# Designing a minibinder against Cmr5

The target is the type III-B CRISPR module-associated protein Cmr5 from Streptosporangiaceae, or possibly one domain of it: MLRRADHDLAAEAMRALDRIREVFPTGVVPPEVLTRVMGLPPMLRVSGVLPVLAFYAAKGKGNRKVDQAYGIVGSQLRAQIIGVLGWAEQGTPSLDLDFLKRLTEHLRRDPATTARITVRLEQFSAWLRRLAEALEKEQDLAKAARKADAGGEYDGNADV

The starting design is a 63-residue minibinder: SKREKLVRKYEKKLSRLEEYLSDDEFKEVMKYVNKEYDYSDDDDDDDLEDAIDILEFFLDSKR

Backbone model:
């Protein structure tokens, strides 16, 4: 039987993916962003929450497409942590060093909460990865369908 | 060139990581890293630089 907390995490991952899609006017999520979602489960498994948050926060400061992708995904990780802590935040503010400082000071005072955040982010990231994989396939199929509708010839020009 | 230096650095980090990880762990990490490195835009060093940073993250986690 699926527990209520697990059901809520799937719903949280769906909302996070919707927020990610809303960043882009077309609703098409770039491969850079999807790849940073798919990297979360292995990184969390080998390192834990704080090193992953620090990595995404540091990388997200840049202006390259890959850096912006770290920022977009990092904002969703911050939102999940805020939900666990019951902190009041509006919008999807960036995961940054100021947030990490605030978080680490809180966890030093309340170390039992570290386990709650760890479980939340591991489960959230696993769901978000599954949804990102599904979205990637959907976007690939839609792209292929548009190429076929454009009447592009194939085989005859595939002398590559 | 800058790309040649990056490729050599990537290969060194990859070799070190393979020594630290079990075969199953290495394959899982490489699925992610290869997705990052194997973009079709071959003249974009940003993806290679990020792949190196990812390898360093995993190496630091195993110390």
């Amino acid at each position: 039987m699926l527990r209520r907390a697990d059901h809520d995490l799937a719903a949280e991952a769906m909302r996070a993916l919707d927020r990610i899609r809303e960043v882009f006017p077309t609703g098409v999520v770039p491969p850079e962003v999807l790849t940073r979602v798919m990297g979360l489960p292995p990184m969390l498994r080998v390192s834990g929450v704080l090193p992953v948050l620090a990595f995404y926060a540091a990388k997200g400061k840049g202006n390259r497409k890959v850096d912006q992708a770290y920022g977009i995904v990092g904002s969703q990780l911050r939102a999940q942590i805020i939900g666990v802590l019951g902190w009041a935040e509006q919008g999807t503010p960036s995961l940054d060093l100021d947030f990490l400082k605030r978080l680490t000071e809180h966890l030093r005072r309340d170390p039992a909460t570290t386990a709650r955040i760890t479980v939340r982010l591991e489960q959230f990231s696993a769901w978000l990865r599954r949804l990102a994989e599904a979205l990637e396939k959907e976007q690939d199929l839609a792209k292929a369908a548009r190429k076929a509708d454009a009447g592009g010839e194939y085989d005859g020009n595939a002398d590559v | 060139s800058k790309r040649e230096k990056l490729v050599r650095k990537y290969e060194k980090k990859l070799s070190r990581l393979e020594e630290y990880l079990s075969d199953d762990e290495f394959k899982e990490v490489m699925k992610y890293v290869n997705k990052e490195y194997d973009y079709s835009d071959d003249d974009d060093d940003d993806d290679l630089e990020d792949a190196i940073d990812i390898l360093e993250f995993f190496l630091d986690s195993k110390r």

The site on the target is mostly helical. It includes a largely nonpolar patch (M38, G39, P41, P42, M43, V46, P51, V52, F55), the polar T35, S47 and Y70, the positive R36, R45, K59 and R64, and the negative E133 and E136. The binder meets it mainly with helices 2 and 3.

Each variant carries one binder mutation and is compared with the current lead, which at first is the starting design. Every structure and binding effect here comes from computer prediction, so treat them as plausible guesses that have not been measured.

1. Problem: What does D46W, a large aromatic in place of an acid on helix 3, do to the design? Solution: It is predicted to be neutral, and the starting design stays the lead. The binder's D46 rests against the target's R64 and forms a salt bridge with it, whereas tryptophan finds no lasting partner. The bridge therefore seems dispensable.

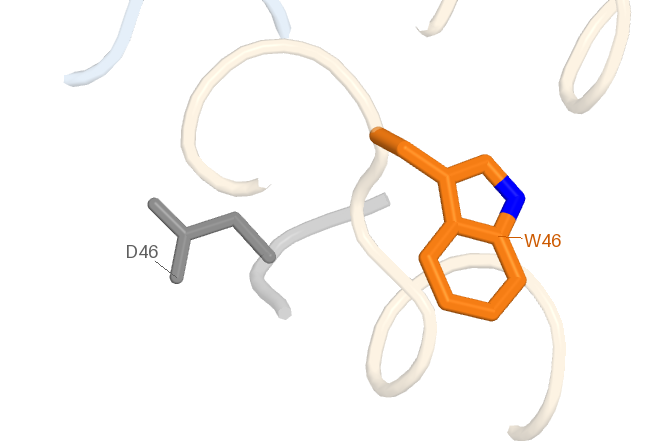
D46W with the old binder laid onto the new pose, old side chain gray and new one orange; target residues, blue in these close-ups, are too distant to be drawn here. Throughout, dashed lines are the polar contacts of just the one model drawn; a bond that most other predictions lack is treated as absent in the text.

2. Problem: How does Y32K on helix 2 fare? Solution: This variant is a poorer predicted binder and is dropped. The binder's Y32 lies across the target's T35, G39 and M43, but lysine reaches only G39. The binder's I54 also loses the target's M43, and its S61 loses the target's V46. A slim, flexible chain probably covers this surface less well than a flat ring.

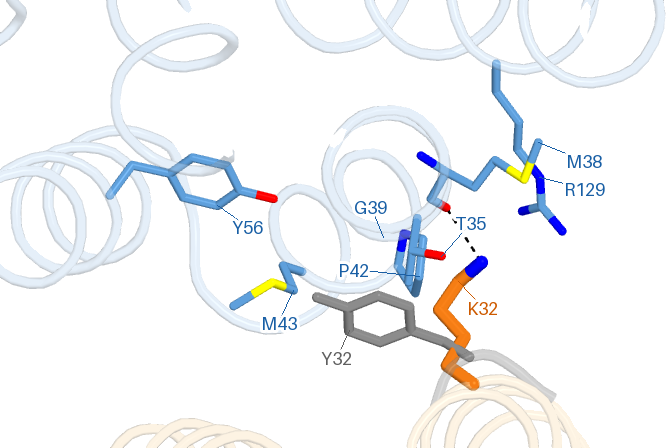
Y32K, with target residues including T35, G39 and M43.

3. Problem: What happens with I54Y on helix 3? Solution: The modelled interface improves, and this variant becomes the current lead. Isoleucine touches only the target's M43. Tyrosine keeps that contact, lies against the target's G39 and hydrogen bonds to its backbone. Glycine has no side chain, so its backbone is accessible to a ring with a polar tip. That fit apparently outweighs the loss of contact between binder Y32 and target M43, and between binder S61 and target V46.

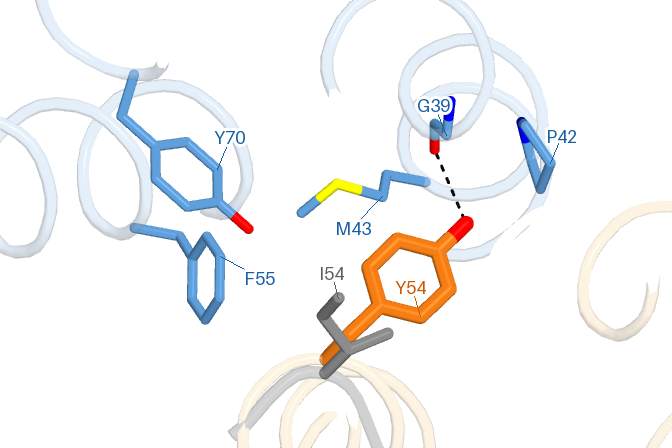
I54Y among the target's G39, P42, M43, F55 and Y70.

4. Problem: What is the effect of F57L, also on helix 3? Solution: It is predicted to be strongly deleterious, so the lead is unchanged. The binder's F57 nestles among the target's M43, S47, P51, V52 and F55. With leucine, the prediction no longer settles on a reliable binding arrangement. Leucine is hydrophobic too, but probably lacks the reach and flat face to fill this pocket.

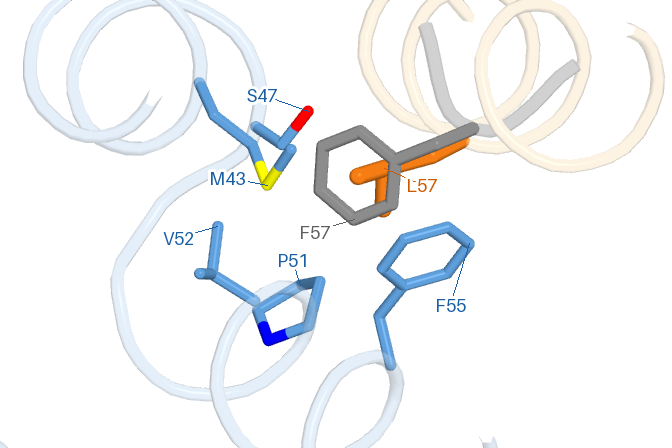
F57L with the target's M43, S47, P51, V52 and F55.

5. Problem: What if D46G removes the side chain at binder position 46? Solution: The variant ranks lower and is set aside. Glycine only grazes the target's R64. The binder's E49 also loses its salt bridge to R64, and its S61 loses a hydrogen bond to the target's S47. Since tryptophan gives up the D46 bridge at no apparent cost, that loss alone is an unlikely cause. More plausibly, glycine's flexibility loosens helix 3.

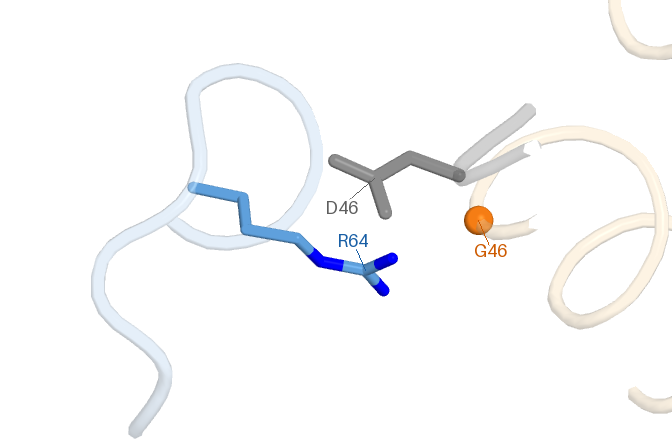
D46G beside the target's R64.

6. Problem: How does Y32W, a larger ring on helix 2, compare? Solution: It ranks far lower and is not kept. In the current lead, the binder's Y32 sits against the target's T35 and G39 and hydrogen bonds to R36. The tryptophan variant cannot be placed with confidence, so its contacts are unknown. Together with the lysine result, this suggests a space suited to tyrosine's particular shape and hydroxyl.

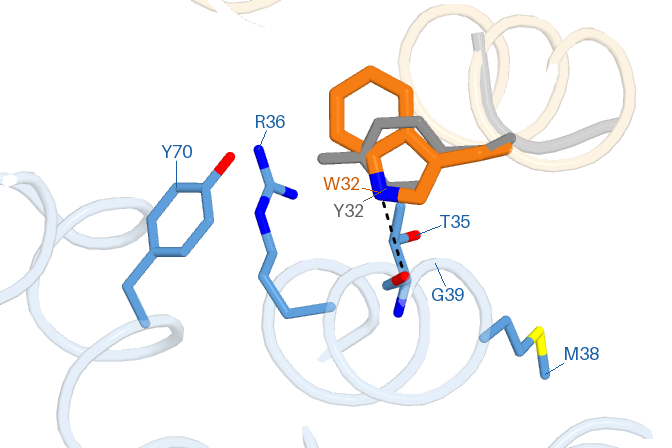
Y32W, with the target's T35, R36, M38, G39 and Y70.

7. Problem: What does the flexible side chain of F57M do? Solution: It is predicted to weaken binding greatly, and F57 stays. As with leucine, no trustworthy complex emerges to replace the ring's fit among the target's M43, S47, P51, V52 and F55. Methionine can bend into many shapes, but this pocket seems to ask for more than hydrophobicity.

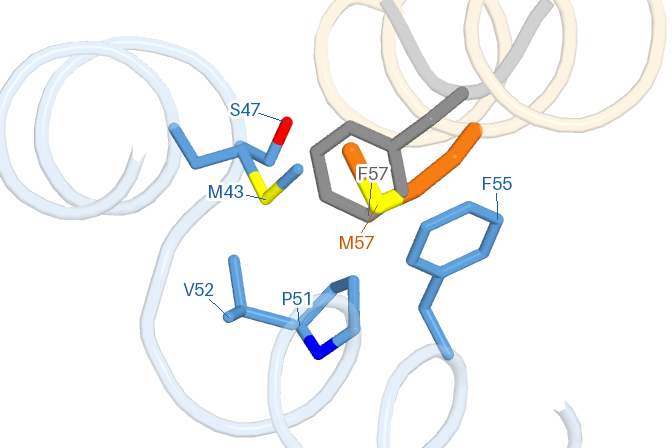
F57M amid the target's M43, S47, P51, V52 and F55.

8. Problem: What follows from D50F on helix 3? Solution: The variant is a much poorer predicted binder and is discarded. The binder's D50 forms salt bridges with the target's R36 and K59, and both touches and hydrogen bonds to Y70. Phenylalanine can make none of those polar bonds, and the binder's placement becomes uncertain. The target's positive cluster probably needs a negative partner.

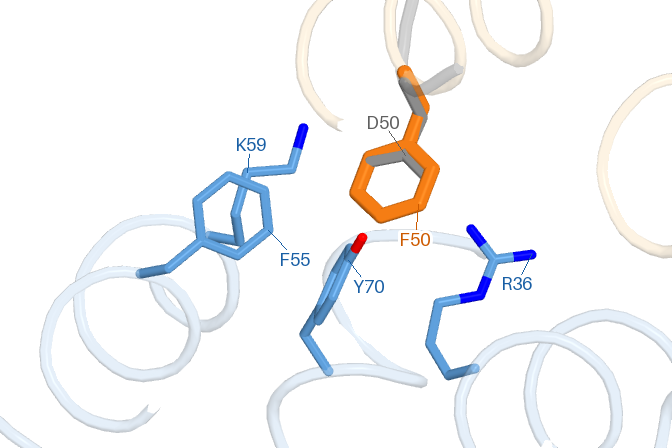
D50F laid onto the earlier design's pose, with the target's R36, F55, K59 and Y70.

9. Problem: And D50E, which keeps the charge but adds a carbon? Solution: It is predicted to be beneficial, and the lead now carries I54Y+D50E. Glutamate retains the bonds to the target's R36, K59 and Y70, adds a salt bridge to R64 and leans against V66. Its extra reach likely serves the cluster better. Helix 2 adjusts as well. The binder's Y32 and E36 gain hydrogen bonds to the target's T35, E36 gives up its bridge to the target's R36, and the binder's K35 leaves the target's M38 and E136 for E133.

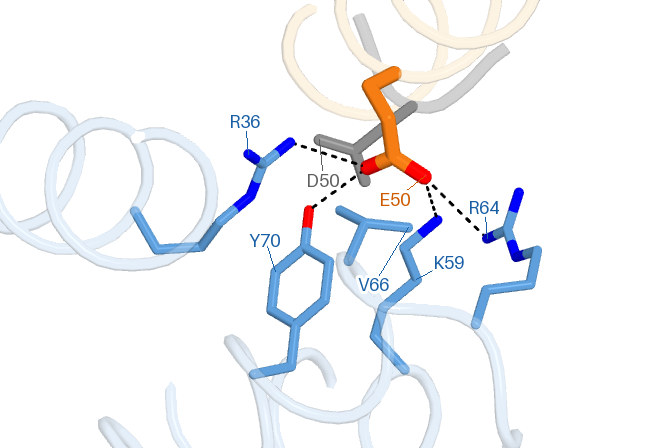
D50E with the target's R36, K59, R64, V66 and Y70.

10. Problem: What does K35R, one positive residue for another on helix 2, change? Solution: The predicted effect is neutral, so lysine remains. The binder's K35 pairs with the target's E133, while arginine pairs with E136 and touches M38. Trading one salt bridge for another appears to be an even exchange.

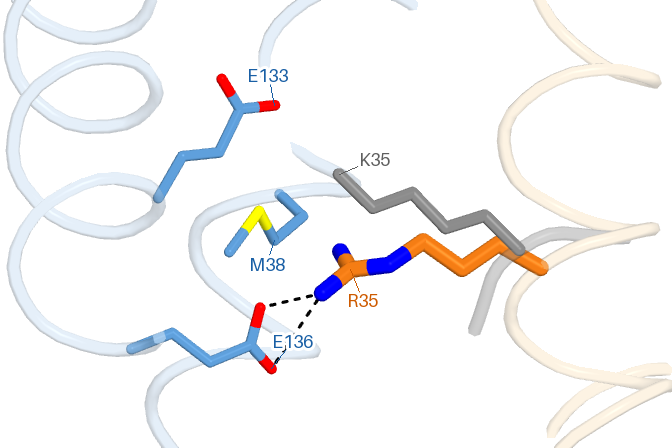
K35R near the target's M38, E133 and E136.

11. Problem: How does the added hydroxyl of F57Y play out? Solution: The modelled interface deteriorates sharply, and the mutation is rejected. Tyrosine still touches the target's M43, P51, V52 and F55, and even hydrogen bonds to S47 and the M43 backbone. Elsewhere, the binder's Y32 leaves the target's T35 for R129, its E25 loses the target's V46, and its K35 gains the target's M38. The local contacts do not explain the drop. Perhaps making room for the hydroxyl shifts the binder, which would mean that new hydrogen bonds can cost more than they return.

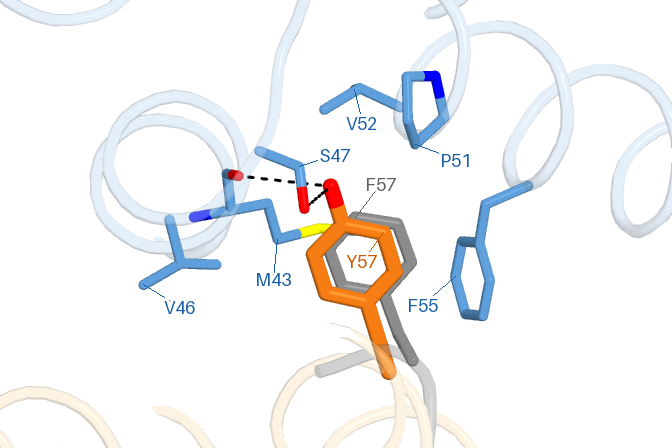
F57Y with the target's M43, V46, S47, P51, V52 and F55.

12. Problem: What comes of E36M on helix 2? Solution: It is predicted to be highly deleterious, leaving the lead as it is. The binder's E36 hydrogen bonds to the target's T35 and rests against T35 and M38, though it also lies near the like-charged E136. Methionine removes that repulsion, yet yields no dependable docking. The polar bond may matter more than the nearby charge, but without a reliable structure this is conjecture.

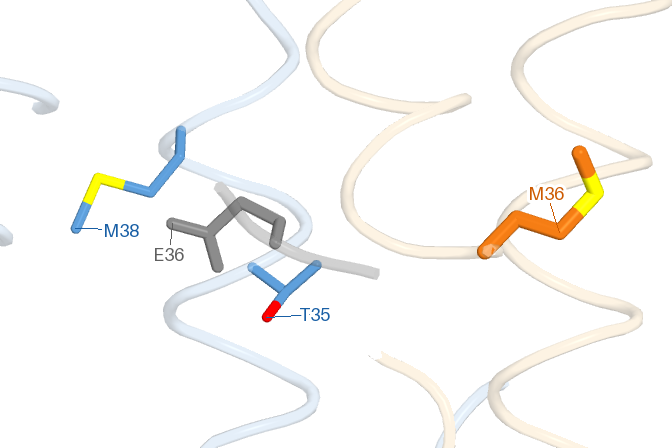
E36M laid onto the earlier design's pose, beside the target's T35 and M38.

13. Problem: What does reversing the charge with E50R do? Solution: This variant ranks far below the lead and goes no further. Glutamate's links to the target's R36, K59, R64, V66 and Y70 vanish. The binder docks differently, with its arginine against the target's T35 and M38. Repulsion from the positive cluster is the likely cause, in keeping with the preference for an acid over phenylalanine here.

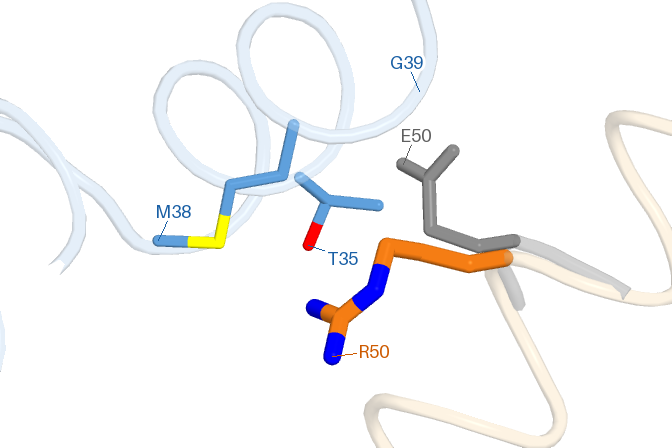
E50R with the old binder laid onto the new pose, showing the target's T35, M38 and G39.

14. Problem: How does Y39L, in a binder loop, fare? Solution: It is a better predicted binder, giving a new lead with I54Y+D50E+Y39L. The binder's Y39 hydrogen bonds to the target's T35 in the starting design, but by this stage it has no stable target contact, and neither does leucine. The only other change is that the binder's Y37 loses a hydrogen bond to the target's R36. The contacts do not account for the gain, though an effect on the loop's own shape is possible.

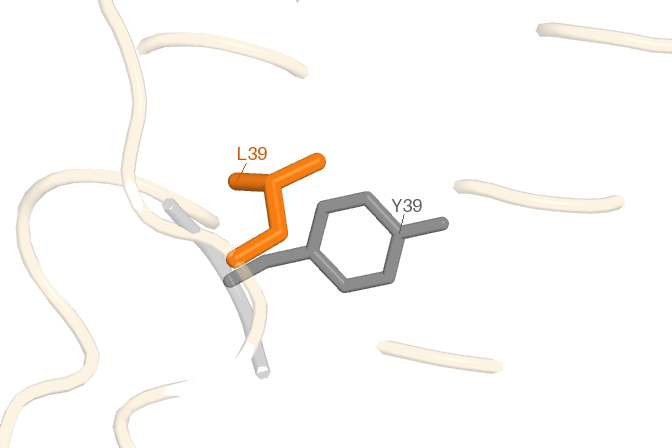
Y39L, with no target residue near enough to be drawn.

15. Problem: What happens when Y54I restores the original residue in this newer background? Solution: It is predicted to weaken binding, so Y54 is retained. Isoleucine touches the target's M43 but gives up the contact and backbone hydrogen bond with G39. The binder's Y32 moves toward the target's M43, losing M38 and its hydrogen bond to T35, while the binder's K35 returns from the target's E133 to M38 and E136. The comparison favors tyrosine in both backgrounds, supporting the value of its fit against G39.

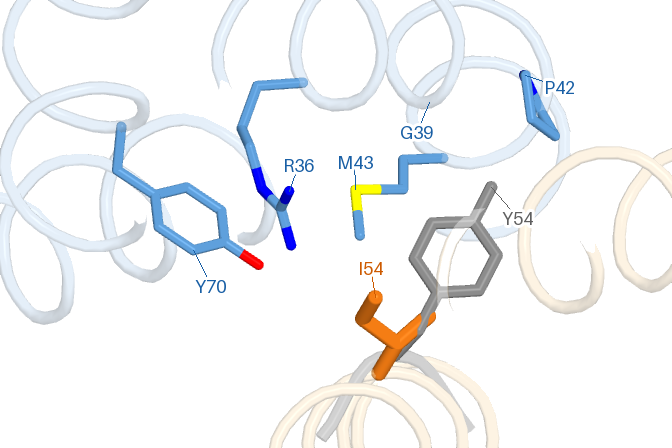
Y54I, with target residues including G39, P42 and M43.

16. Problem: How does K35R behave now that the lead carries Y39L? Solution: It ranks about level with the lead, and lysine stays. This time both side chains form a salt bridge with the target's E133. Either positive residue seems adequate.

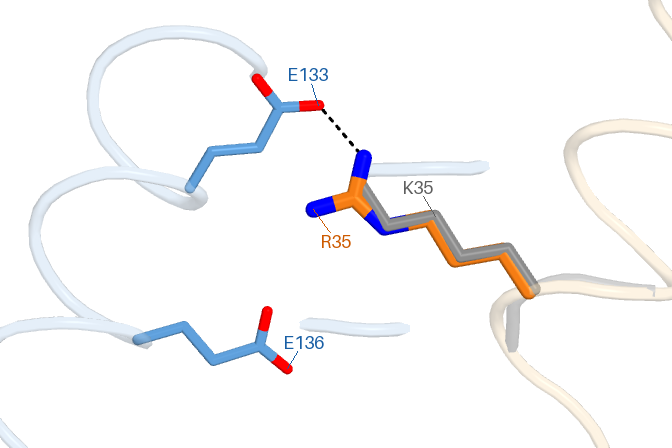
K35R beside the target's E133 and E136.

The best design overall carries I54Y+D50E+Y39L. It ranks far above the start, and its interface is predicted with confidence: SKREKLVRKYEKKLSRLEEYLSDDEFKEVMKYVNKEYDLSDDDDDDDLEEAIDYLEFFLDSKR

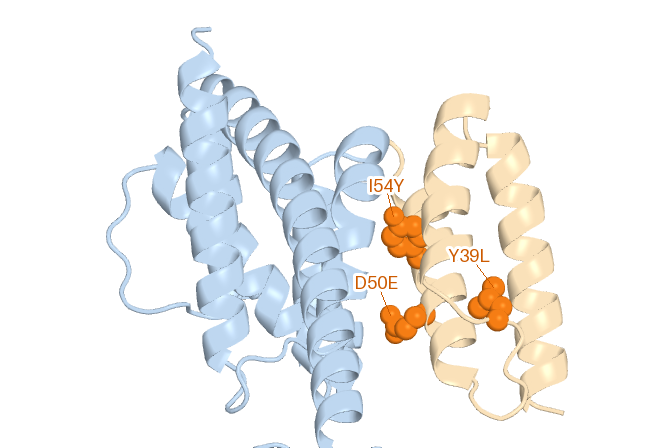
The whole final complex, with the target pale blue, the binder pale orange and the side chains that differ from the start as orange spheres.

So what does Cmr5 want from a binder? On helix 3, the predictions favor phenylalanine at position 57, in the pocket formed by the target's M43, S47, P51, V52 and F55. They favor tyrosine at 54, against the target's G39 and M43, and an acid at 50, preferably glutamate, facing the target's R36, K59 and R64.

On helix 2, they favor tyrosine at 32 and glutamate at 36, both hydrogen bonded to the target's T35. Binder position 35 takes lysine or arginine equally well, and leucine is preferred to tyrosine at loop position 39 for unclear reasons. Other modelled contacts, including binder E28 with target R45, binder D53 with target K59, and binder F58 with target P42, M43 and V46, are not tested by mutation.

The predictions argue against even conservative replacements for the binder's F57, a nonpolar or positive residue at 50, lysine or tryptophan at 32, methionine at 36, and glycine at the otherwise more forgiving position 46.